# Shaping a minibinder for a DsrE/DsrF-like protein

The target is a DsrE/DsrF-like family protein from Litorivicinus lipolyticus.

Target sequence: MVPLQAPSFTQLSNHNFDELSALLMRADDLARASNFSPVEPVTFVLHGDEINLFKRANYGVNQSLVDLAARLDAFKVIDVRVCETWLRDNQVAVTDLPPFVELVPFGPSFQAGLARSGAIPF

Starting binder: MSARELIEEAERVEREMREAKQRMIEEWREGDLSREEYREYKREVRELLREALELQEELEERLQ

All structures and binding effects described here are computed, and would need confirming by experiment.

## The middle of the interface

In the binder's first helix, K21 lies against target D67 and forms a salt bridge with it. What does K21V do?

Result: The mutant is a better predicted binder and becomes the best design so far. V21 packs against target R71, and binder Y41 gains a hydrogen bond to the backbone of target A70. A compact nonpolar side chain may let the surfaces settle together, outweighing the lost charge pair.

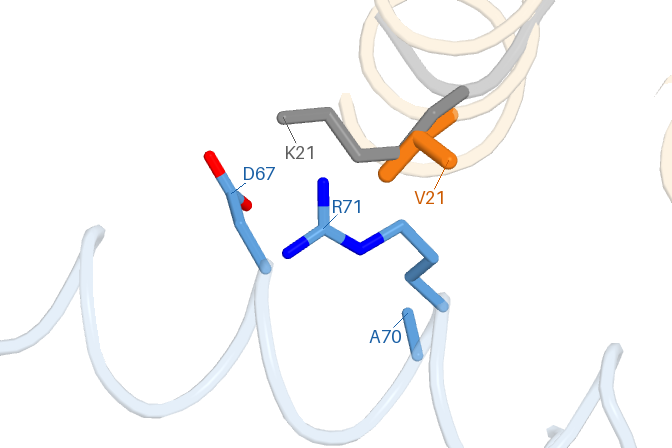
K21V near target D67, A70 and R71, with the old side chain gray, the new one orange and target residues blue. Each close-up shows one of several predicted models, with close polar atoms joined by dashes; the description keeps to bonds found in a majority of the models.

Besides that hydrogen bond, Y41 in the second helix packs against target A74. Can Y41V take its place?

Result: Predicted binding is sharply reduced, so tyrosine stays. V41 makes no lasting contact and is probably too short to reach the target.

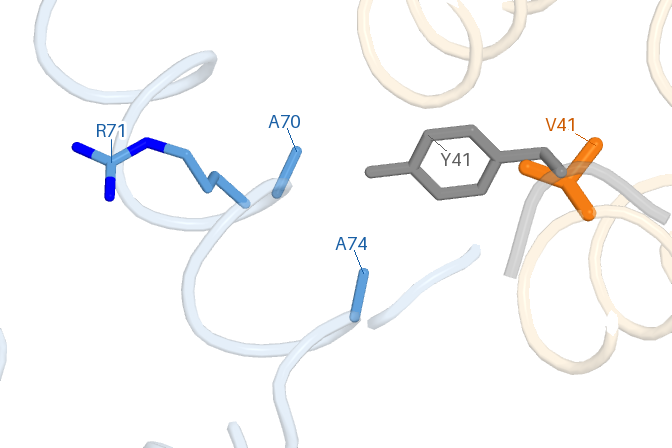
Y41V near target A70, R71 and A74.

## Helix 1 and target Y59

Binder R29 rests on target Y59. How does R29Y compare?

Result: It ranks lower and is dropped. Y29 touches both R56 and Y59 of the target, but binder Y38 and Y41 lose their hydrogen bonds to target D73 and A70. The large ring may shift the binder unfavorably.

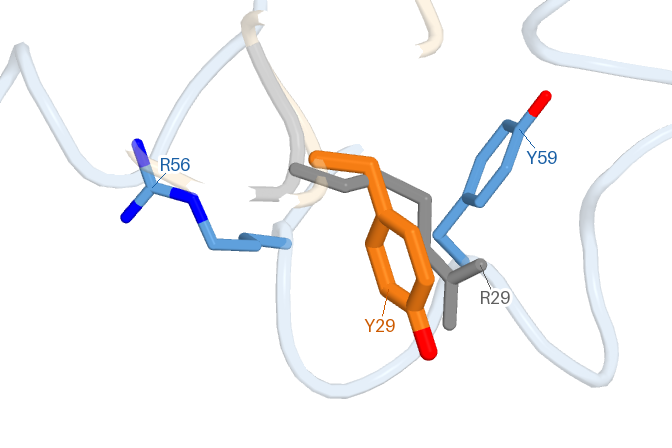
R29Y near target R56 and Y59.

Binder M24 packs against target P99, and binder I25 against target Y59. What happens with M24E and I25R together?

Result: This mutant is far inferior by the score and is discarded. No reliable bound arrangement emerges. Burying charges on a largely nonpolar patch is probably costly, though neither substitution can be blamed individually.

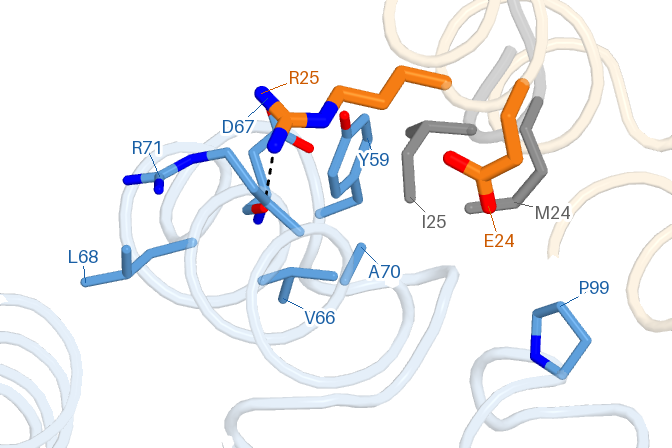
M24E and I25R near target Y59, V66, D67, L68, A70, R71 and P99.

What if I25, still against target Y59, is shortened by I25V?

Result: Predicted binding is essentially unchanged, and isoleucine remains. Valine also reaches Y59, so the extra carbon seems to contribute little.

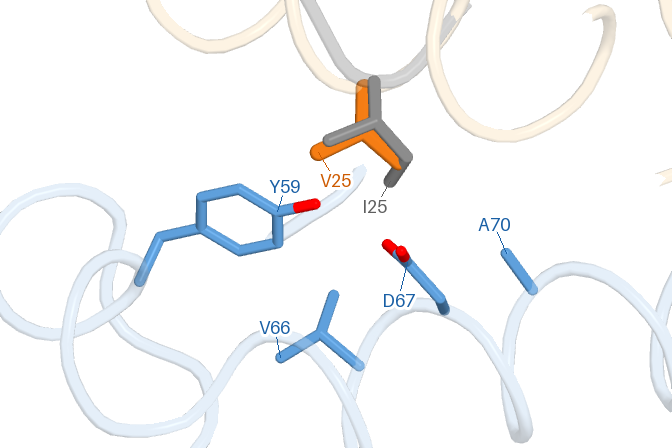
I25V near target Y59, V66, D67 and A70.

And what if I25M gives that Y59 contact a longer, unbranched side chain?

Result: Predicted binding is improved, and M25 joins V21 in the best design so far. Methionine keeps target Y59 and adds A70 and P98. Its flexible chain probably fills space that the branched residues leave empty.

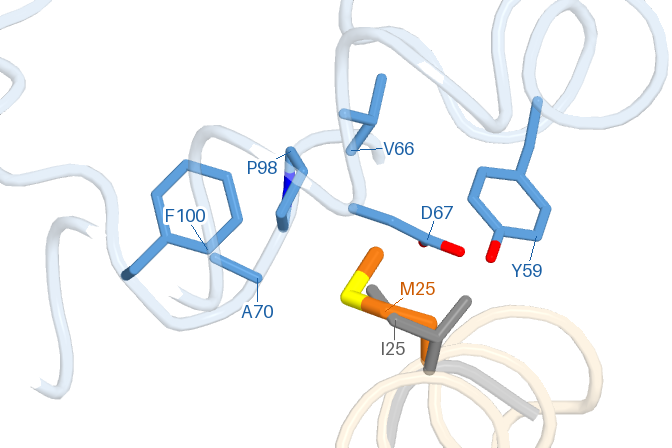
I25M near target Y59, V66, D67, A70, P98 and F100.

## The flanks at target R56, N35 and K76

Binder R29 now touches target Y59 and makes a backbone hydrogen bond with target R56. At the far end, binder L53 lies on target N35 and F36. How do R29H and L53I fare together?

Result: The mutant ranks higher, and both substitutions are carried forward. H29 packs against R56 and Y59, while I53 keeps leucine's partners and adds a backbone hydrogen bond with N35. Binder E14 also gains a salt bridge to target R32, although binder Y38 and Y41 lose their hydrogen bonds. Both ends may sit more snugly, but the credit cannot be divided.

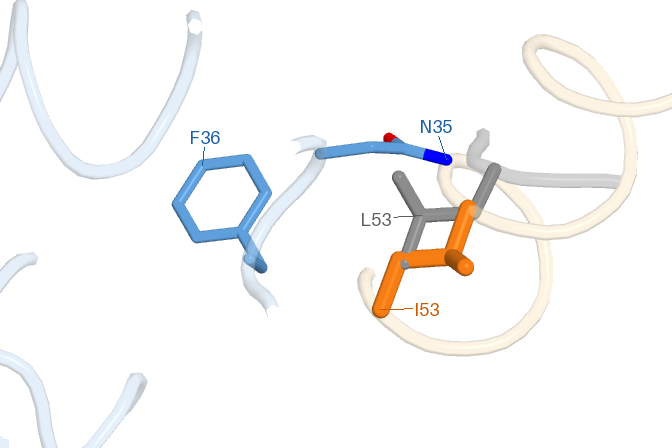
L53I near target N35 and F36.

E14 holds that salt bridge. Binder R46 hydrogen-bonds to the backbone of target A74 and packs against target K76, despite their like charges. What follows from E14Q with R46D?

Result: The pair gives a poorer predicted binder and is not kept. Q14 moves onto target F36 and F75, while D46 only grazes K76. Losing the salt bridge, arginine's reach or both could be responsible.

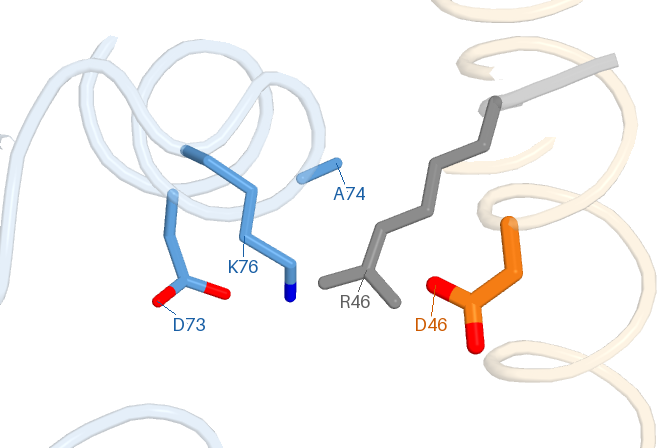
R46D near target D73, A74 and K76.

Binder L49 packs against two target phenylalanines, F36 and F75. How does L49Y suit these aromatic neighbors?

Result: Predicted binding is greatly reduced, so leucine stays. Y49 retains only F75, and binder I53 loses hold of target N35. The larger, rigid side chain probably displaces this end of the helix.

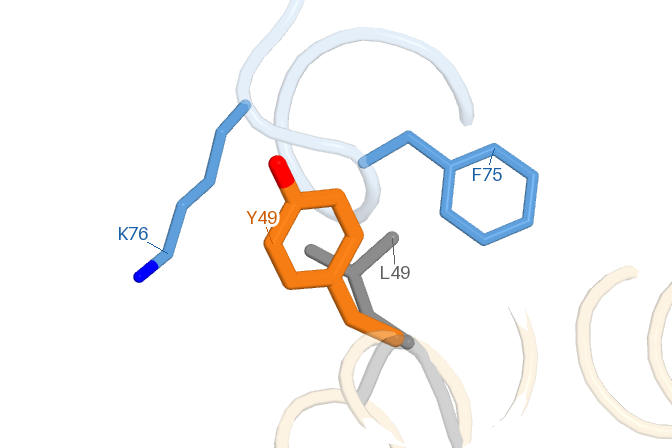
L49Y near target F75 and K76, with the old binder laid onto the new pose.

Binder A52 has no lasting target contact, while binder Q56 lies against target N35. What do A52L and Q56H change?

Result: The mutant ranks about level with the best design so far, and neither substitution is adopted. H56 hydrogen-bonds to N35, and L52 just brushes target F36. These peripheral contacts may be too exposed to add much.

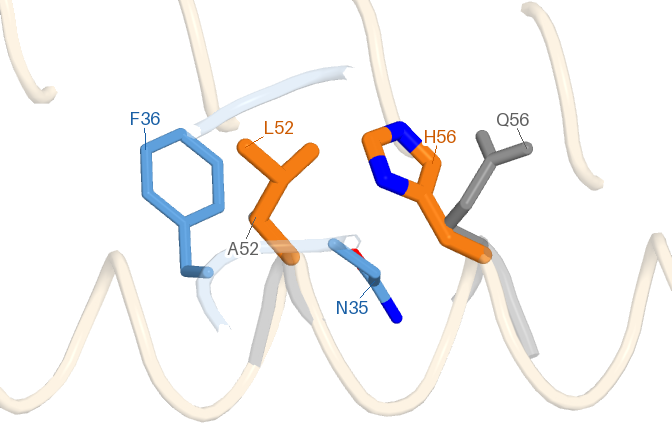
A52L and Q56H near target N35 and F36.

Does A52L alone, enlarging that unengaged alanine, behave differently?

Result: Again predicted binding barely moves, and alanine remains. L52 skims target R32 and F36, apparently too lightly to matter.

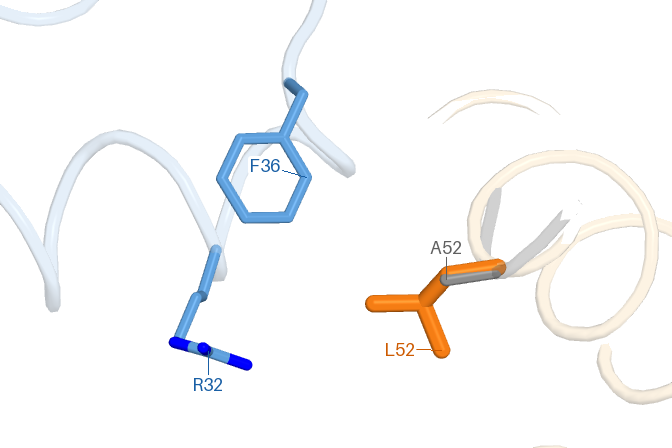
A52L near target R32 and F36.

## The charged rim

Binder E14 pairs with target R32. What does E14Q do by itself?

Result: The mutant is inferior by the score and is set aside. Q14 has no steady partner on the target. Since glutamine is close to glutamate in size, the negative charge is probably what counts.

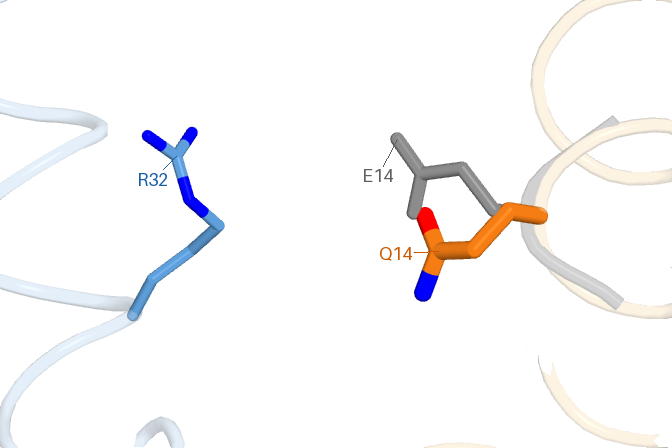
E14Q near target R32.

Binder R46 bonds to the target's A74 backbone and lies beside K76. How does the uncharged R46M compare?

Result: It ranks lower, and arginine is retained. M46 makes only glancing contact with target A74 and F75. As with aspartate, the hydrogen bond and firm K76 packing disappear, which suggests that they outweigh the charge repulsion.

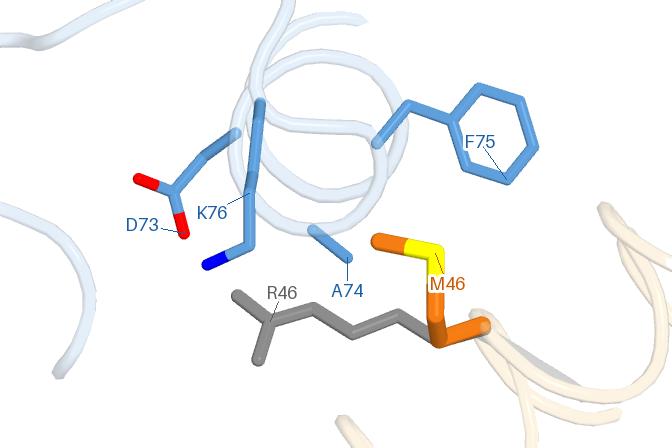
R46M near target D73, A74, F75 and K76.

With binder E14 bridging to target R32, and binder H29 resting on target R56 and Y59, what comes of E14Y plus H29M?

Result: This is a much poorer predicted binder, and both substitutions are dropped. Y14 packs against R32 without a salt bridge, while M29 keeps histidine's partners. The missing charge probably contributes, as with E14Q, but the share due to H29M is unknown.

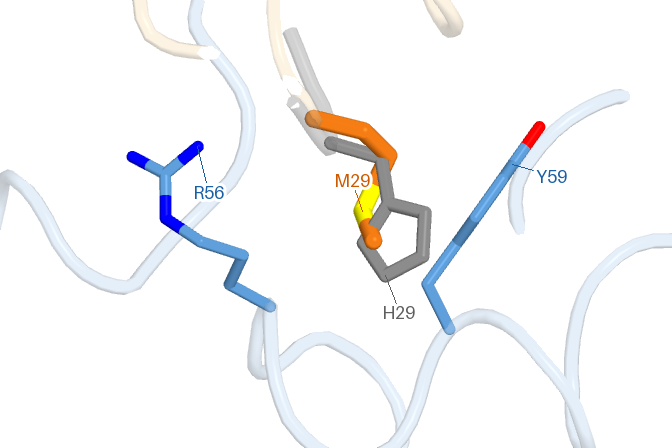
H29M near target R56 and Y59.

## The central pocket and the end of helix 2

By now binder M25 touches target Y59, D67, A70, P98 and F100. How does M25F fit there?

Result: The mutant ranks far lower, so methionine stays. F25 gains target V66 but loses F100, and binder E14's salt bridge breaks. A rigid ring probably cannot follow the pocket's shape without shifting the helix.

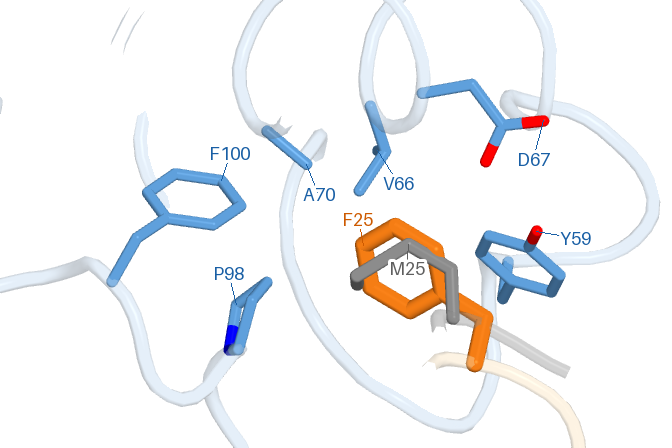
M25F near target Y59, V66, D67, A70, P98 and F100.

Binder E57 only brushes target N35. What is the effect of E57D?

Result: Predicted binding is about the same, and glutamate is kept. D57 hydrogen-bonds to N35, but a bond at this exposed edge may merely replace one with water.

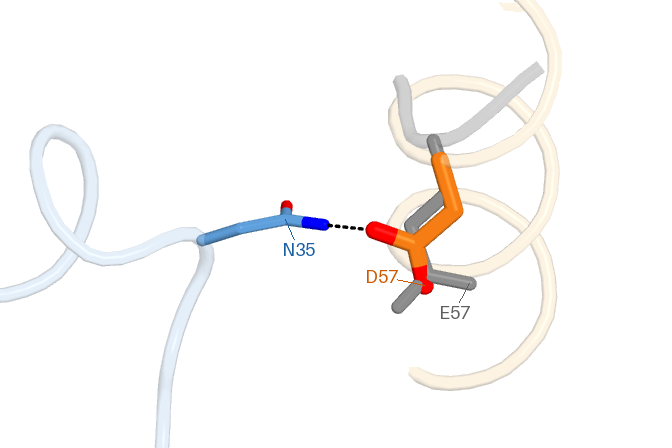
E57D near target N35.

Binder I53 packs on target N35 and F36, with a backbone hydrogen bond to N35. What does I53P do here?

Result: Predicted binding is severely reduced, and isoleucine stays. P53 has no stable target contact, and binder K42 loses its salt bridge to target D73. Proline lacks a backbone NH and probably distorts the helix.

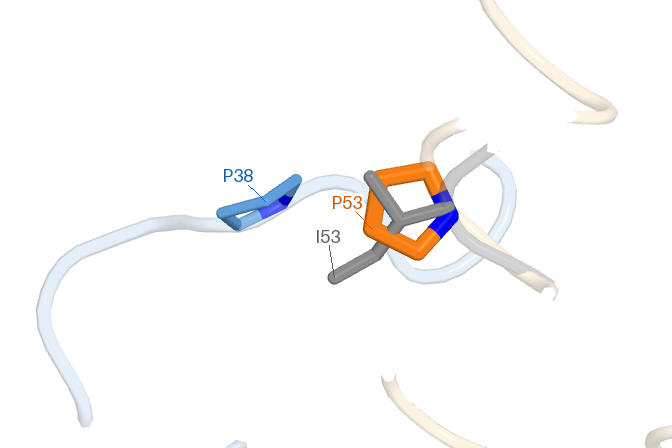
I53P and target P38, with the old binder laid onto the new pose.

## The whole interface

The best design overall carries K21V, I25M, R29H and L53I. It is a far better predicted binder than the starting design, and its interface is modelled with confidence.

Final binder: MSARELIEEAERVEREMREAVQRMMEEWHEGDLSREEYREYKREVRELLREAIELQEELEERLQ

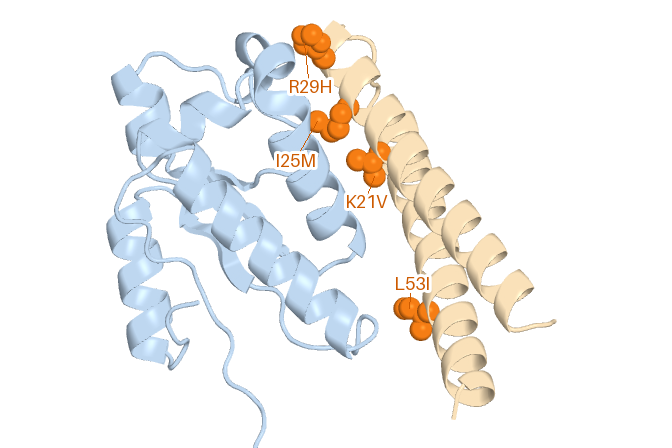
The final complex, with the target pale blue, the binder pale orange and side chains that differ from the start as orange spheres.

On helix 1, the predictions favor a compact nonpolar residue at binder position 21, against target D67, A70 and R71, and a long, flexible one at 25, between target Y59 and P98. Binder W28, never varied, spans target R56, Y59 and L97 to P99, with H29 alongside. Position 14 does best with a negative charge facing target R32.

On helix 2, they favor aliphatic side chains at 49 and 53, against the target's N35, F36 and F75 patch, and arginine at 46, reaching the target's A74 backbone. Tyrosine is preferred to valine at 41, although it has no steady target contact in the final model. The substitutions tried at 52, 56 and 57 make little difference.

The predictions argue against introducing charges together at 24 and 25, phenylalanine at 25, tyrosine at 29 or 49, and proline at 53.